# Reading a nanobody interface with a YolD-like protein

A tyrosine sat in a loop of the target, a YolD-like family protein from Bacillales, flanked by a proline and a lysine. In the starting nanobody's complex, side chains from the framework and all three complementarity-determining regions (CDRs) gathered around it, while CDR3 also reached across to a helical surface.

Target sequence: MLKDRGTKKWQGFFLTEHVSMLKKMDIEDRKVRKPVLDEQQKLEINDLLVLSLQDGEPIQITLWLDGFIEEIGPFTITKIAPYKRRLYGLYKGGNHSFSFDSLIGAKRI

Starting nanobody: EVQLLESGGGLVQPGGSLRLSCAASGFTISKYFMSWVRQAPGKGPEWVSAIDPVGGDTDYADSVKGRFTISRDNSKNTLYLQMNSLRAEDTAVYYCAKYSDLFLGGDLYRGQGTLVTVSS

The two are predicted to dock like this:
């Protein structure tokens, strides 16, 4: 939603504002499509998930959440539940989980 | 070649017990997530229970917690489901399932299943 009037004459605010300042409608315009992972990307992510689970190695996770990309790390995988399509781990001293469907990247830190 | 052979199904009265077995060949069950999935007549598949390859932790659907127990015998390459306090709503074809170690790829292997009928 544009801040004052919703017309293109109100454009100055729109170009200078940070995401946190934008109206709900303007936030929808910034959403991105979920990236499609190829087989090599899936293999690389899978190897890092297994490494983190087995050895406790912290990794950086990239998530797609409702149109936005979030990077989270250092994250240590503590459980993989493929039957529920969920991953569990430790981040900033707390327990967290996310869906396989949200996971679009991982890398070593 | 991956093969999963379920057995132990049958007709049982409410409150009764059955033990299902799943003989696996072509892979080592202790290296993979394994689960039991059931499909009641006219319904979609329902996940029942799982056992993980690391540490052997188990997990259960709420509908079966406290009544069903998943286990495996690695020396026999066999997965089990002990079903106690059976109810009519447990009537289904039960499948043993193997998950791929490529988790994002999502492959799932199942056998032909074994029928459990809980009826008076």
């Amino acid at each position: 939603m544009l801040k004052d009037r919703g017309t293109k004459k109100w454009q100055g605010f729109f170009l200078t504002e940070h995401v946190s300042m934008l109206k709900k409608m303007d936030i929808e315009d910034r959403k991105v499509r979920k990236p499609v992972l190829d087989e090599q990307q899936k293999l690389e992510i899978n190897d890092l998930l297994v490494l983190s689970l087995q050895d406790g190695e912290p990794i950086q996770i990239t998530l797609w959440l409702d149109g936005f990309i979030e990077e989270i790390g250092p994250f240590t995988i503590t459980k993989i539940a493929p039957y529920k399509r969920r991953l569990y781990g430790l981040y900033k001293g707390g327990n967290h989980s996310f869906s396989f469907d949200s996971l679009i990247g991982a890398k070593r830190i | 070649e991956v093969q999963l052979l379920e057995s132990g199904g049958g007709l049982v009265q409410p409150g009764g017990s059955l033990r299902l077995s799943c003989a696996a060949s072509g892979f080592t069950i202790s290296k993979y997530f394994m689960s039991w999935v059931r499909q009641a007549p006219g319904k979609g598949p329902e996940w029942v229970s799982a056992i993980d390859p690391v540490g052997g932790d188990t997990d259960y659907a709420d509908s079966v917690k406290g009544r069903f127990t998943i286990s495996r015998d690695n020396s026999k390459n066999t997965l089990y489901l002990q079903m106690n306090s059976l109810r009519a709503e447990d009537t289904a074809v039960y499948y043993c399932a193997k998950y791929s170690d490529l988790f994002l790829g999502g492959d799932l292997y199942r056998g032909q299943g074994t029928l459990v009928t809980v009826s008076s």

All structures and binding outcomes here were computed, and none came from an experiment. Residues were numbered sequentially along each chain, without an antibody numbering scheme. Each design was made from, and compared with, the best so far, called the reference.

## Around the tyrosine loop and the neighboring helix

Design 1 made the substitution A50W in the binder's CDR2, where alanine had rested against target Y83. The modelled interaction got far weaker. No reliable binding arrangement emerged, probably because a space suited to a methyl group could not hold tryptophan's double ring.

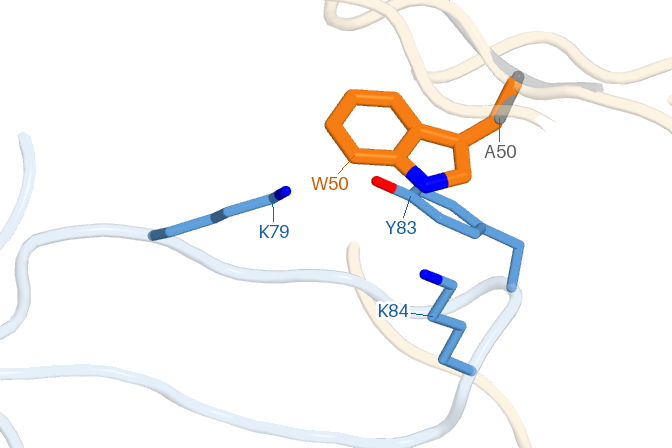
A50W laid onto the reference pose, with the old side chain gray, the new one orange, and target K79, Y83 and K84 blue. Throughout, dashed lines are the polar contacts of just the one model drawn; the text follows the consensus of the predictions, so the two can differ.

Design 2 introduced L102S in CDR3, replacing a leucine that lay against K42, L43 and N46 of a target helix. The substitution was predicted to be harmless, and the reference stayed as it was. Serine only grazed L43 and N46, while binder F103 gained packing against N46. Leucine's contacts apparently contributed little that could not be made up nearby.

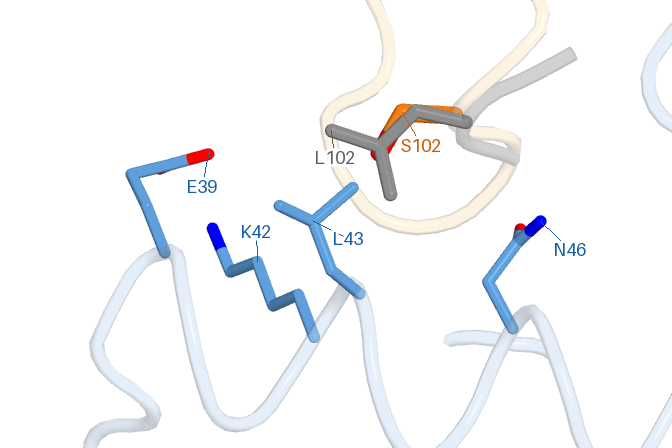
L102S beside target E39, K42, L43 and N46.

In design 3, F33M replaced the CDR1 phenylalanine that touched target I80, P82 and Y83. It underperformed badly in silico, and the binder could not be placed with confidence. Methionine is hydrophobic too, so the loss suggested that this patch favored the shape of a flat, rigid ring.

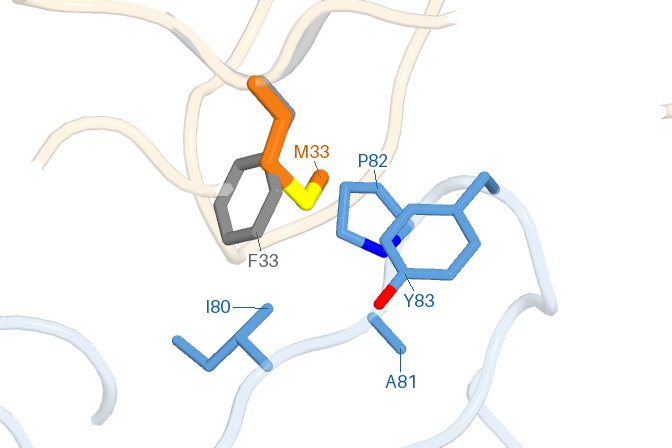
F33M laid onto the reference pose near target I80, A81, P82 and Y83.

Design 4 carried D59Y in CDR2. The aspartate had formed salt bridges with target K79 and K84, and both hydrogen-bonded to and leaned against Y83. The change was computed to be highly unfavorable. There was no trustworthy pose to inspect, but a neutral, bulky tyrosine was presumably a poor substitute for a compact negative charge beside the lysines.

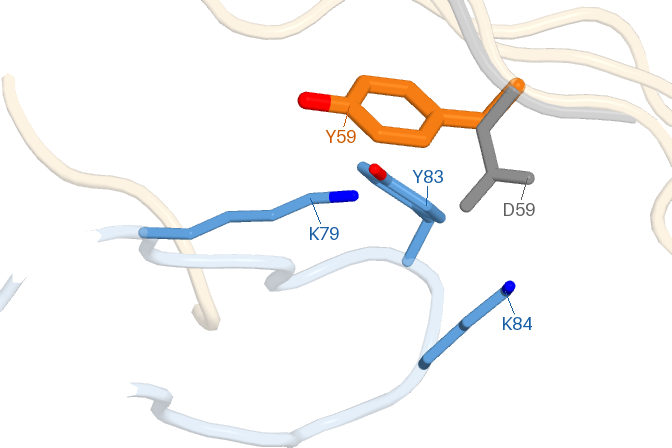
D59Y laid onto the reference pose near target K79, Y83 and K84.

Design 5 placed G105N in CDR3, at a glycine with no consistent target contact. The modelled interaction got stronger, and this design became the reference. The asparagine hydrogen-bonded to target K42, a plausible source of the gain, since an amide oxygen can accept a bond from lysine. Elsewhere, binder V54 settled against target L53 and Q54, and F103 against N46, while F33 lost its packing with Y83, and L104 with K42.

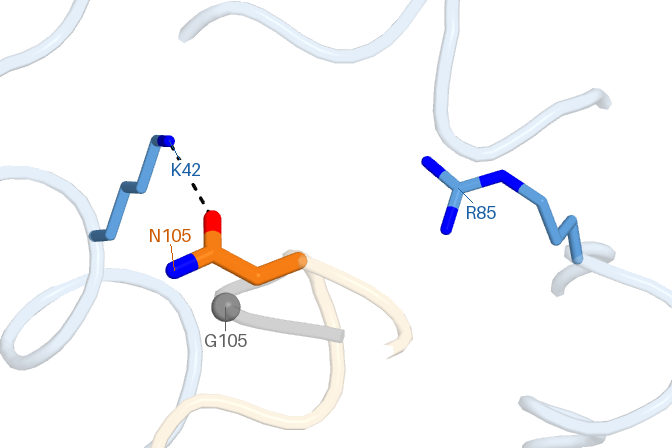
G105N with target K42 and R85.

## The binder residues facing target K79 to K84

Design 6 combined V54L in CDR2 with Y99I in CDR3. The valine had touched target L53 and Q54, and the tyrosine P82 and Y83. The pair underperformed in silico. In a shifted pose, L54 kept only L53, and I99 met target F14 and Y83. Binder L4, V37 and F33 picked up target T7, F13 and Y83 respectively, while L104 slipped off N46. These new contacts may have reflected a poorer seating overall, though neither substitution could be blamed alone.

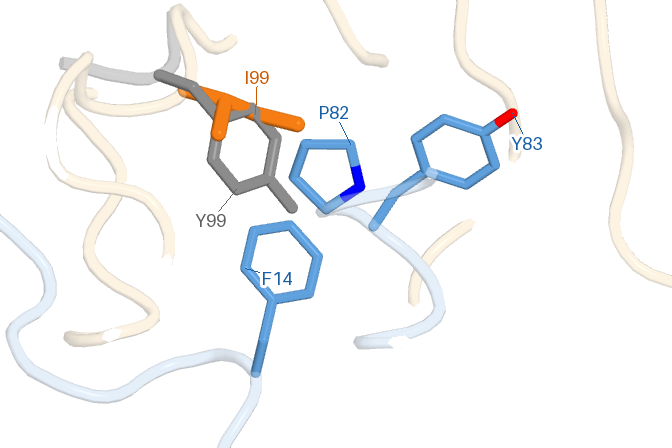
Y99I near target F14, P82 and Y83, with the old binder laid onto the new pose.

Design 7 paired D59G with G106K. The CDR2 aspartate had engaged target K79, Y83 and K84, whereas the CDR3 glycine merely brushed R85. Together the substitutions were predicted to be very harmful, and no dependable complex was obtained. Losing the salt bridges would fit the D59Y result, but putting a lysine near positively charged R85 could also have contributed.

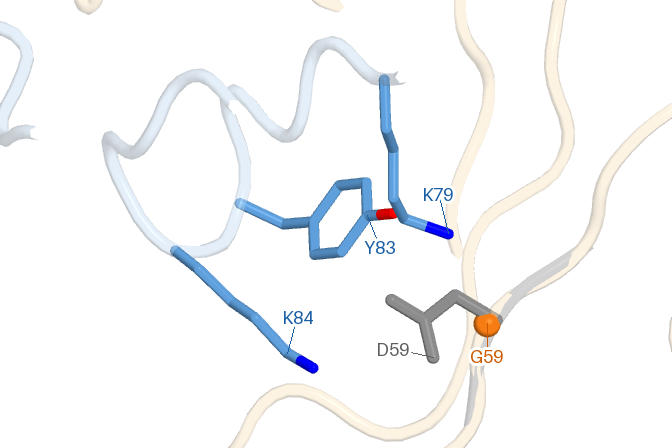
D59G laid onto the reference pose beside target K79, Y83 and K84.

With F33I, design 8 exchanged the CDR1 ring, which now rested on target I80 and P82, for a branched aliphatic side chain. The modelled interaction weakened sharply. The binder shifted, and I33 retained only P82. In CDR3, L102 lost target K42, F103 lost its packing against N46, and L104 lost a backbone hydrogen bond to R85. As with methionine, hydrophobicity alone seemed insufficient, and the ring may have helped position the whole binder.

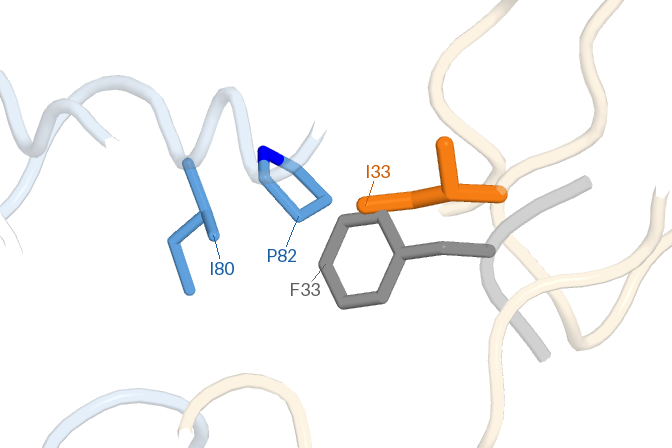
F33I with target I80 and P82.

## CDR3 along the helical surface

Design 9 made two conservative CDR3 substitutions, D101E and L104I. The aspartate had a backbone hydrogen bond with target N46. The leucine had touched target I45, N46, F100 and L103, with a backbone hydrogen bond to R85. This design outperformed the reference in silico and replaced it. E101 kept the bond to N46, while I104 lay against K42, I45 and F100 and had backbone bonds to both N46 and R85. Isoleucine branches close to the backbone and may have steadied the loop, but the credit belonged to the pair.

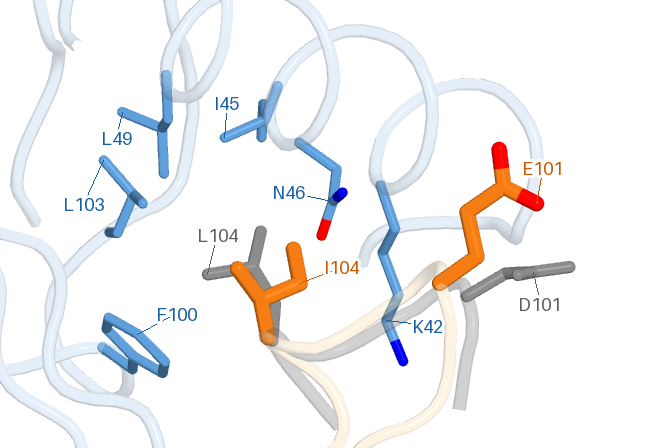
L104I and D101E with target K42, I45, N46, L49, F100 and L103.

Design 10 used L102V to shorten the CDR3 leucine lying along target K42, L43 and N46. Predicted binding was essentially unchanged, and the substitution was not carried forward. Valine still reached K42 and L43, although binder F103 and I104 lost their backbone hydrogen bonds to N46. Like serine, it suggested that this position tolerated a smaller side chain.

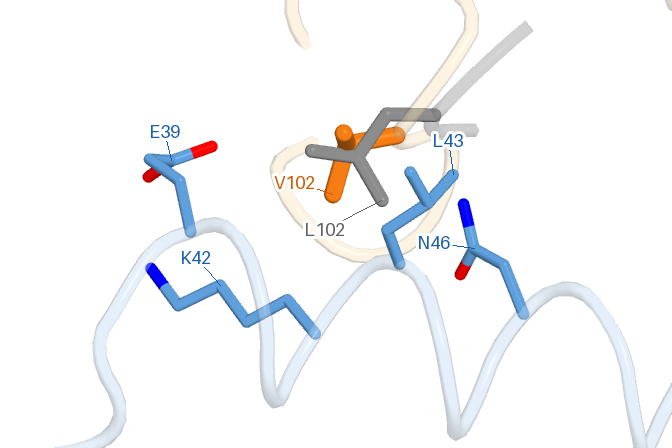
L102V beside target E39, K42, L43 and N46.

Design 11 introduced F103E. This CDR3 phenylalanine had nestled among target N46, L49, V50, I80, P82 and F100, with a backbone hydrogen bond to N46. The substitution was computed to be strongly unfavorable, leaving the binder without a convincing pose. Burying a carboxylate in this largely nonpolar patch would probably have stripped away its water without supplying a compensating charge.

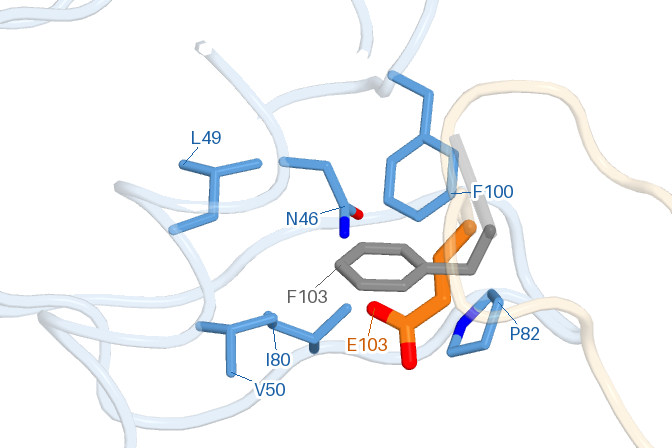
F103E laid onto the reference pose among target N46, L49, V50, I80, P82 and F100.

## The fit over target P82 and Y83

In design 12, A50I enlarged the CDR2 alanine next to target Y83. The modelled interaction got weaker. Isoleucine reached both P82 and Y83, but the pose moved: binder W47 lost its packing with K84, D59 its salt bridge to K84, and Y99 its contact with Y83. Binder E101 also came near the like-charged target D47. Taken with A50W, this suggested that extra bulk here pushed neighboring residues off their partners.

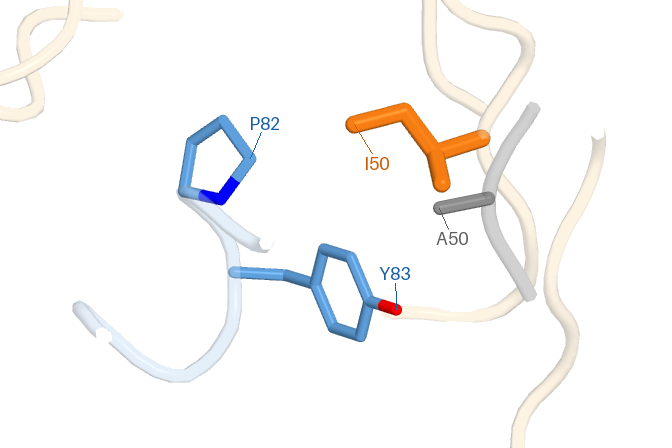
A50I with target P82 and Y83.

Design 13 joined F33V in CDR1 to Y99F in CDR3. The old rings had shared target P82, with F33 also touching I80 and Y99 touching Y83. It underperformed by a wide margin in silico. In the displaced binder, both new residues met P82 and Y83, F99 reached target F14, and D52 formed a salt bridge with K79. Meanwhile V54 left L53 and Q54, and F103 lost its packing with N46. Earlier results at position 33 made valine a suspect, although the effect of removing the tyrosine hydroxyl was not isolated.

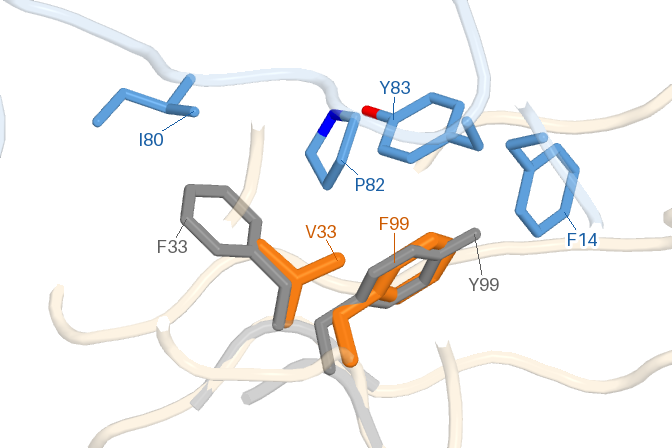
Y99F and F33V near target F14, I80, P82 and Y83, with the old binder laid onto the new pose.

## The target's helical stretch from E39 to Q54

Design 14 carried I104K, at the CDR3 isoleucine that contacted target K42, I45 and F100 and made backbone hydrogen bonds to N46 and R85. Lysine was predicted to be severely harmful. No pose could be assigned reliably. A positive charge was likely ill suited both to nonpolar I45 and F100 and to nearby K42.

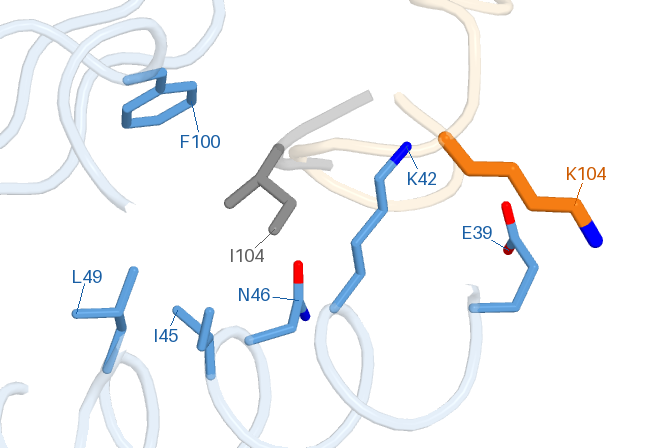
I104K laid onto the reference pose near target E39, K42, I45, N46, L49 and F100.

Design 15 made G55N in CDR2, where glycine had no lasting contact with the target. The substitution was computed to be favorable, and the design became the reference. The asparagine only skimmed target L53, so the contacts did not explain the improvement.

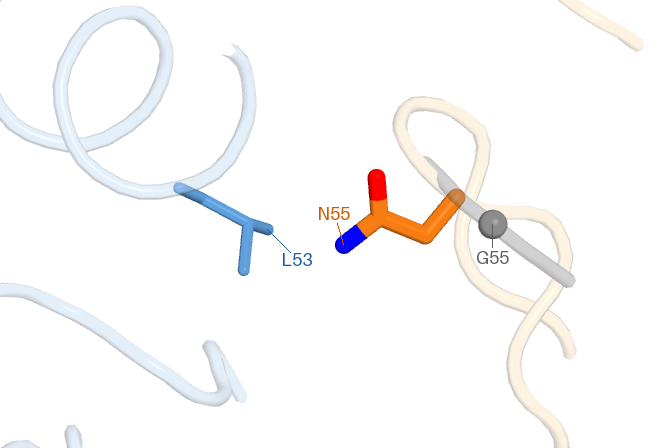
G55N beside target L53.

With I104D, design 16 put an acid in place of the CDR3 isoleucine resting on target K42, I45 and F100. The modelled interaction became much weaker. Aspartate ended up near target E39, another negative charge, and the binder shifted. Binder L102 left K42 for V50 and I80 and gained a backbone hydrogen bond to N46, while E101 lost its bond to N46 and F103 its packing there. Since both charges fared poorly at position 104, the common problem was probably the loss of a hydrophobic side chain.

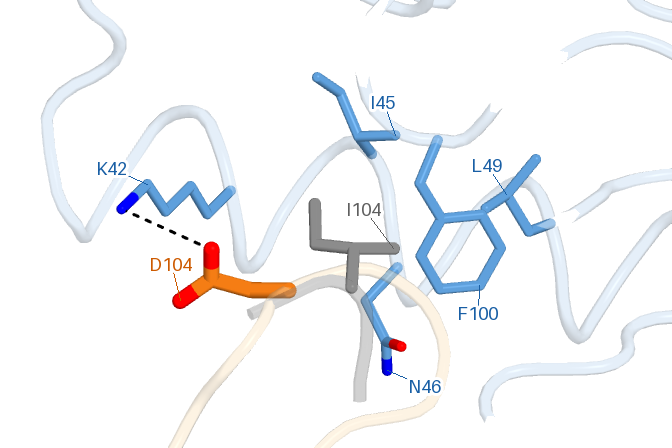
I104D with target K42, I45, N46, L49 and F100.

## The CDR3 residues around target N46

Design 17 combined L102S and F103L. The leucine had contacted target K42, L43 and N46, and the phenylalanine N46, V50, I80, P82 and F100. The combination was predicted to be harmful. S102 made only glancing contact with L43 and N46. The new leucine kept N46, I80 and P82 and gained a backbone hydrogen bond to N46, but missed V50 and F100. Binder I104 traded target F100 for target L103, and N105 gained a hydrogen bond to E39. Because L102S alone had been neutral in an earlier background, the missing ring was the likelier cause.

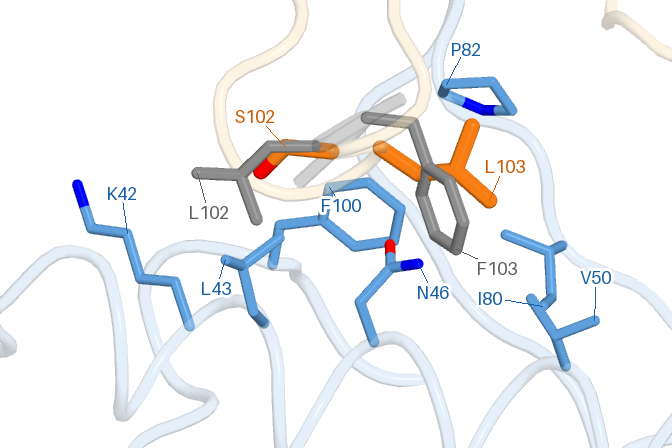
F103L and L102S with target K42, L43, N46, V50, I80, P82 and F100.

Design 18 applied L102N and F103S to the same leucine on the helix and the same ring between target V50, I80 and F100. It underperformed heavily in silico. N102 scarcely reached N46, V50 and I80, S103 only brushed N46, I80, P82 and F100, and I104 lost its backbone bond to R85. Two small polar residues probably left the nonpolar patch poorly filled, though their effects could not be separated.

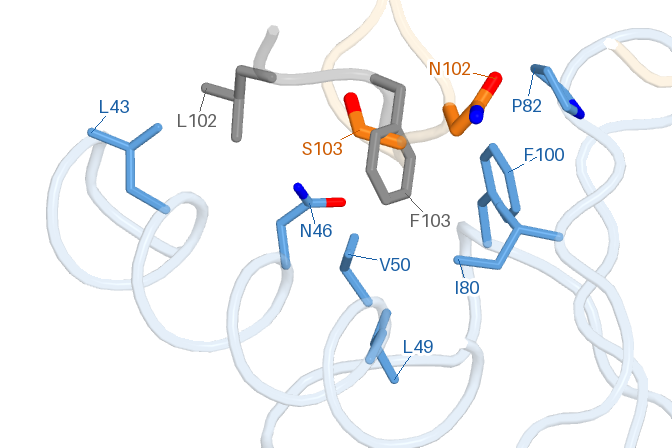
F103S and L102N with target L43, N46, L49, V50, I80, P82 and F100.

Design 19 made L102Y alone, replacing the leucine beside target K42, L43 and N46. It was computed to be very unfavorable. Tyrosine held on to L43 only, and binder N105 lost a backbone hydrogen bond to R85. A position that accepted serine and valine apparently could not take a large ring without disturbing the loop.

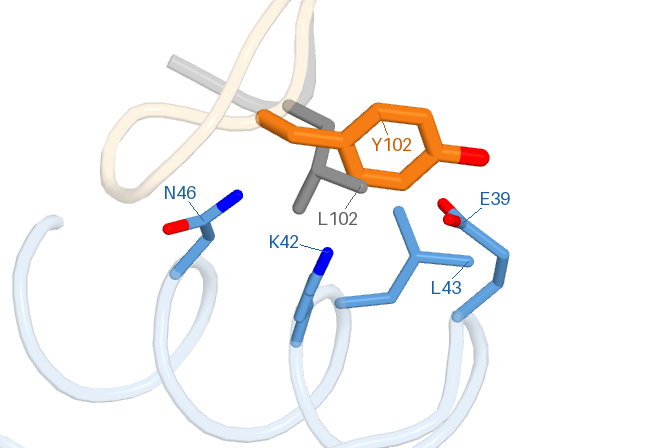
L102Y beside target E39, K42, L43 and N46.

## The interface as a whole

The best design was design 15, which carried G55N, D101E, L104I and G105N. It far outperformed the starting nanobody in silico, and its interface was predicted with confidence.

Its sequence: EVQLLESGGGLVQPGGSLRLSCAASGFTISKYFMSWVRQAPGKGPEWVSAIDPVNGDTDYADSVKGRFTISRDNSKNTLYLQMNSLRAEDTAVYYCAKYSELFINGDLYRGQGTLVTVSS

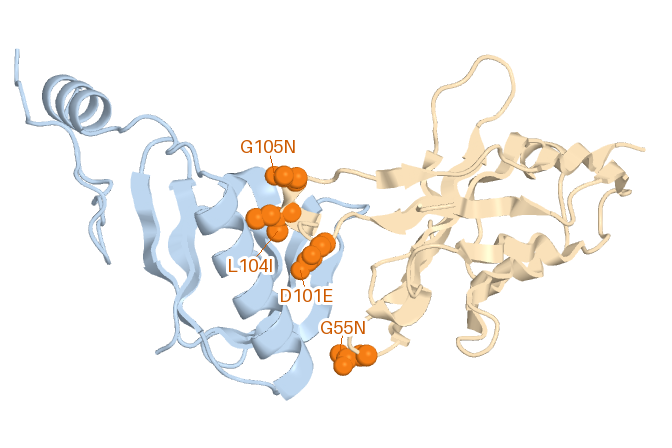
The whole final complex, with the target pale blue, the binder pale orange, and side chains that differ from the start as orange spheres.

Around the target's tyrosine loop, the predictions favored phenylalanine at binder position 33 against I80 and P82, a small alanine at 50 beside Y83, and aspartate at 59 to pair with K79 and K84. Binder W47 and Y99 completed this surface, although the first was never varied and the second never alone.

Along the helices, they favored phenylalanine at binder position 103, spanning target V50, I80, P82 and F100, and a branched hydrophobic residue at 104, best as isoleucine together with E101. Asparagine was preferred at 105, where it hydrogen-bonded to K42, and at 55, for reasons that remained unclear. Position 102 accepted leucine, valine or serine.

The predictions argued against added bulk at binder position 50, tyrosine at 102, charge at 103 or 104, removal of the acid at 59, and replacement of either ring at 33 or 103, even by another hydrophobic side chain.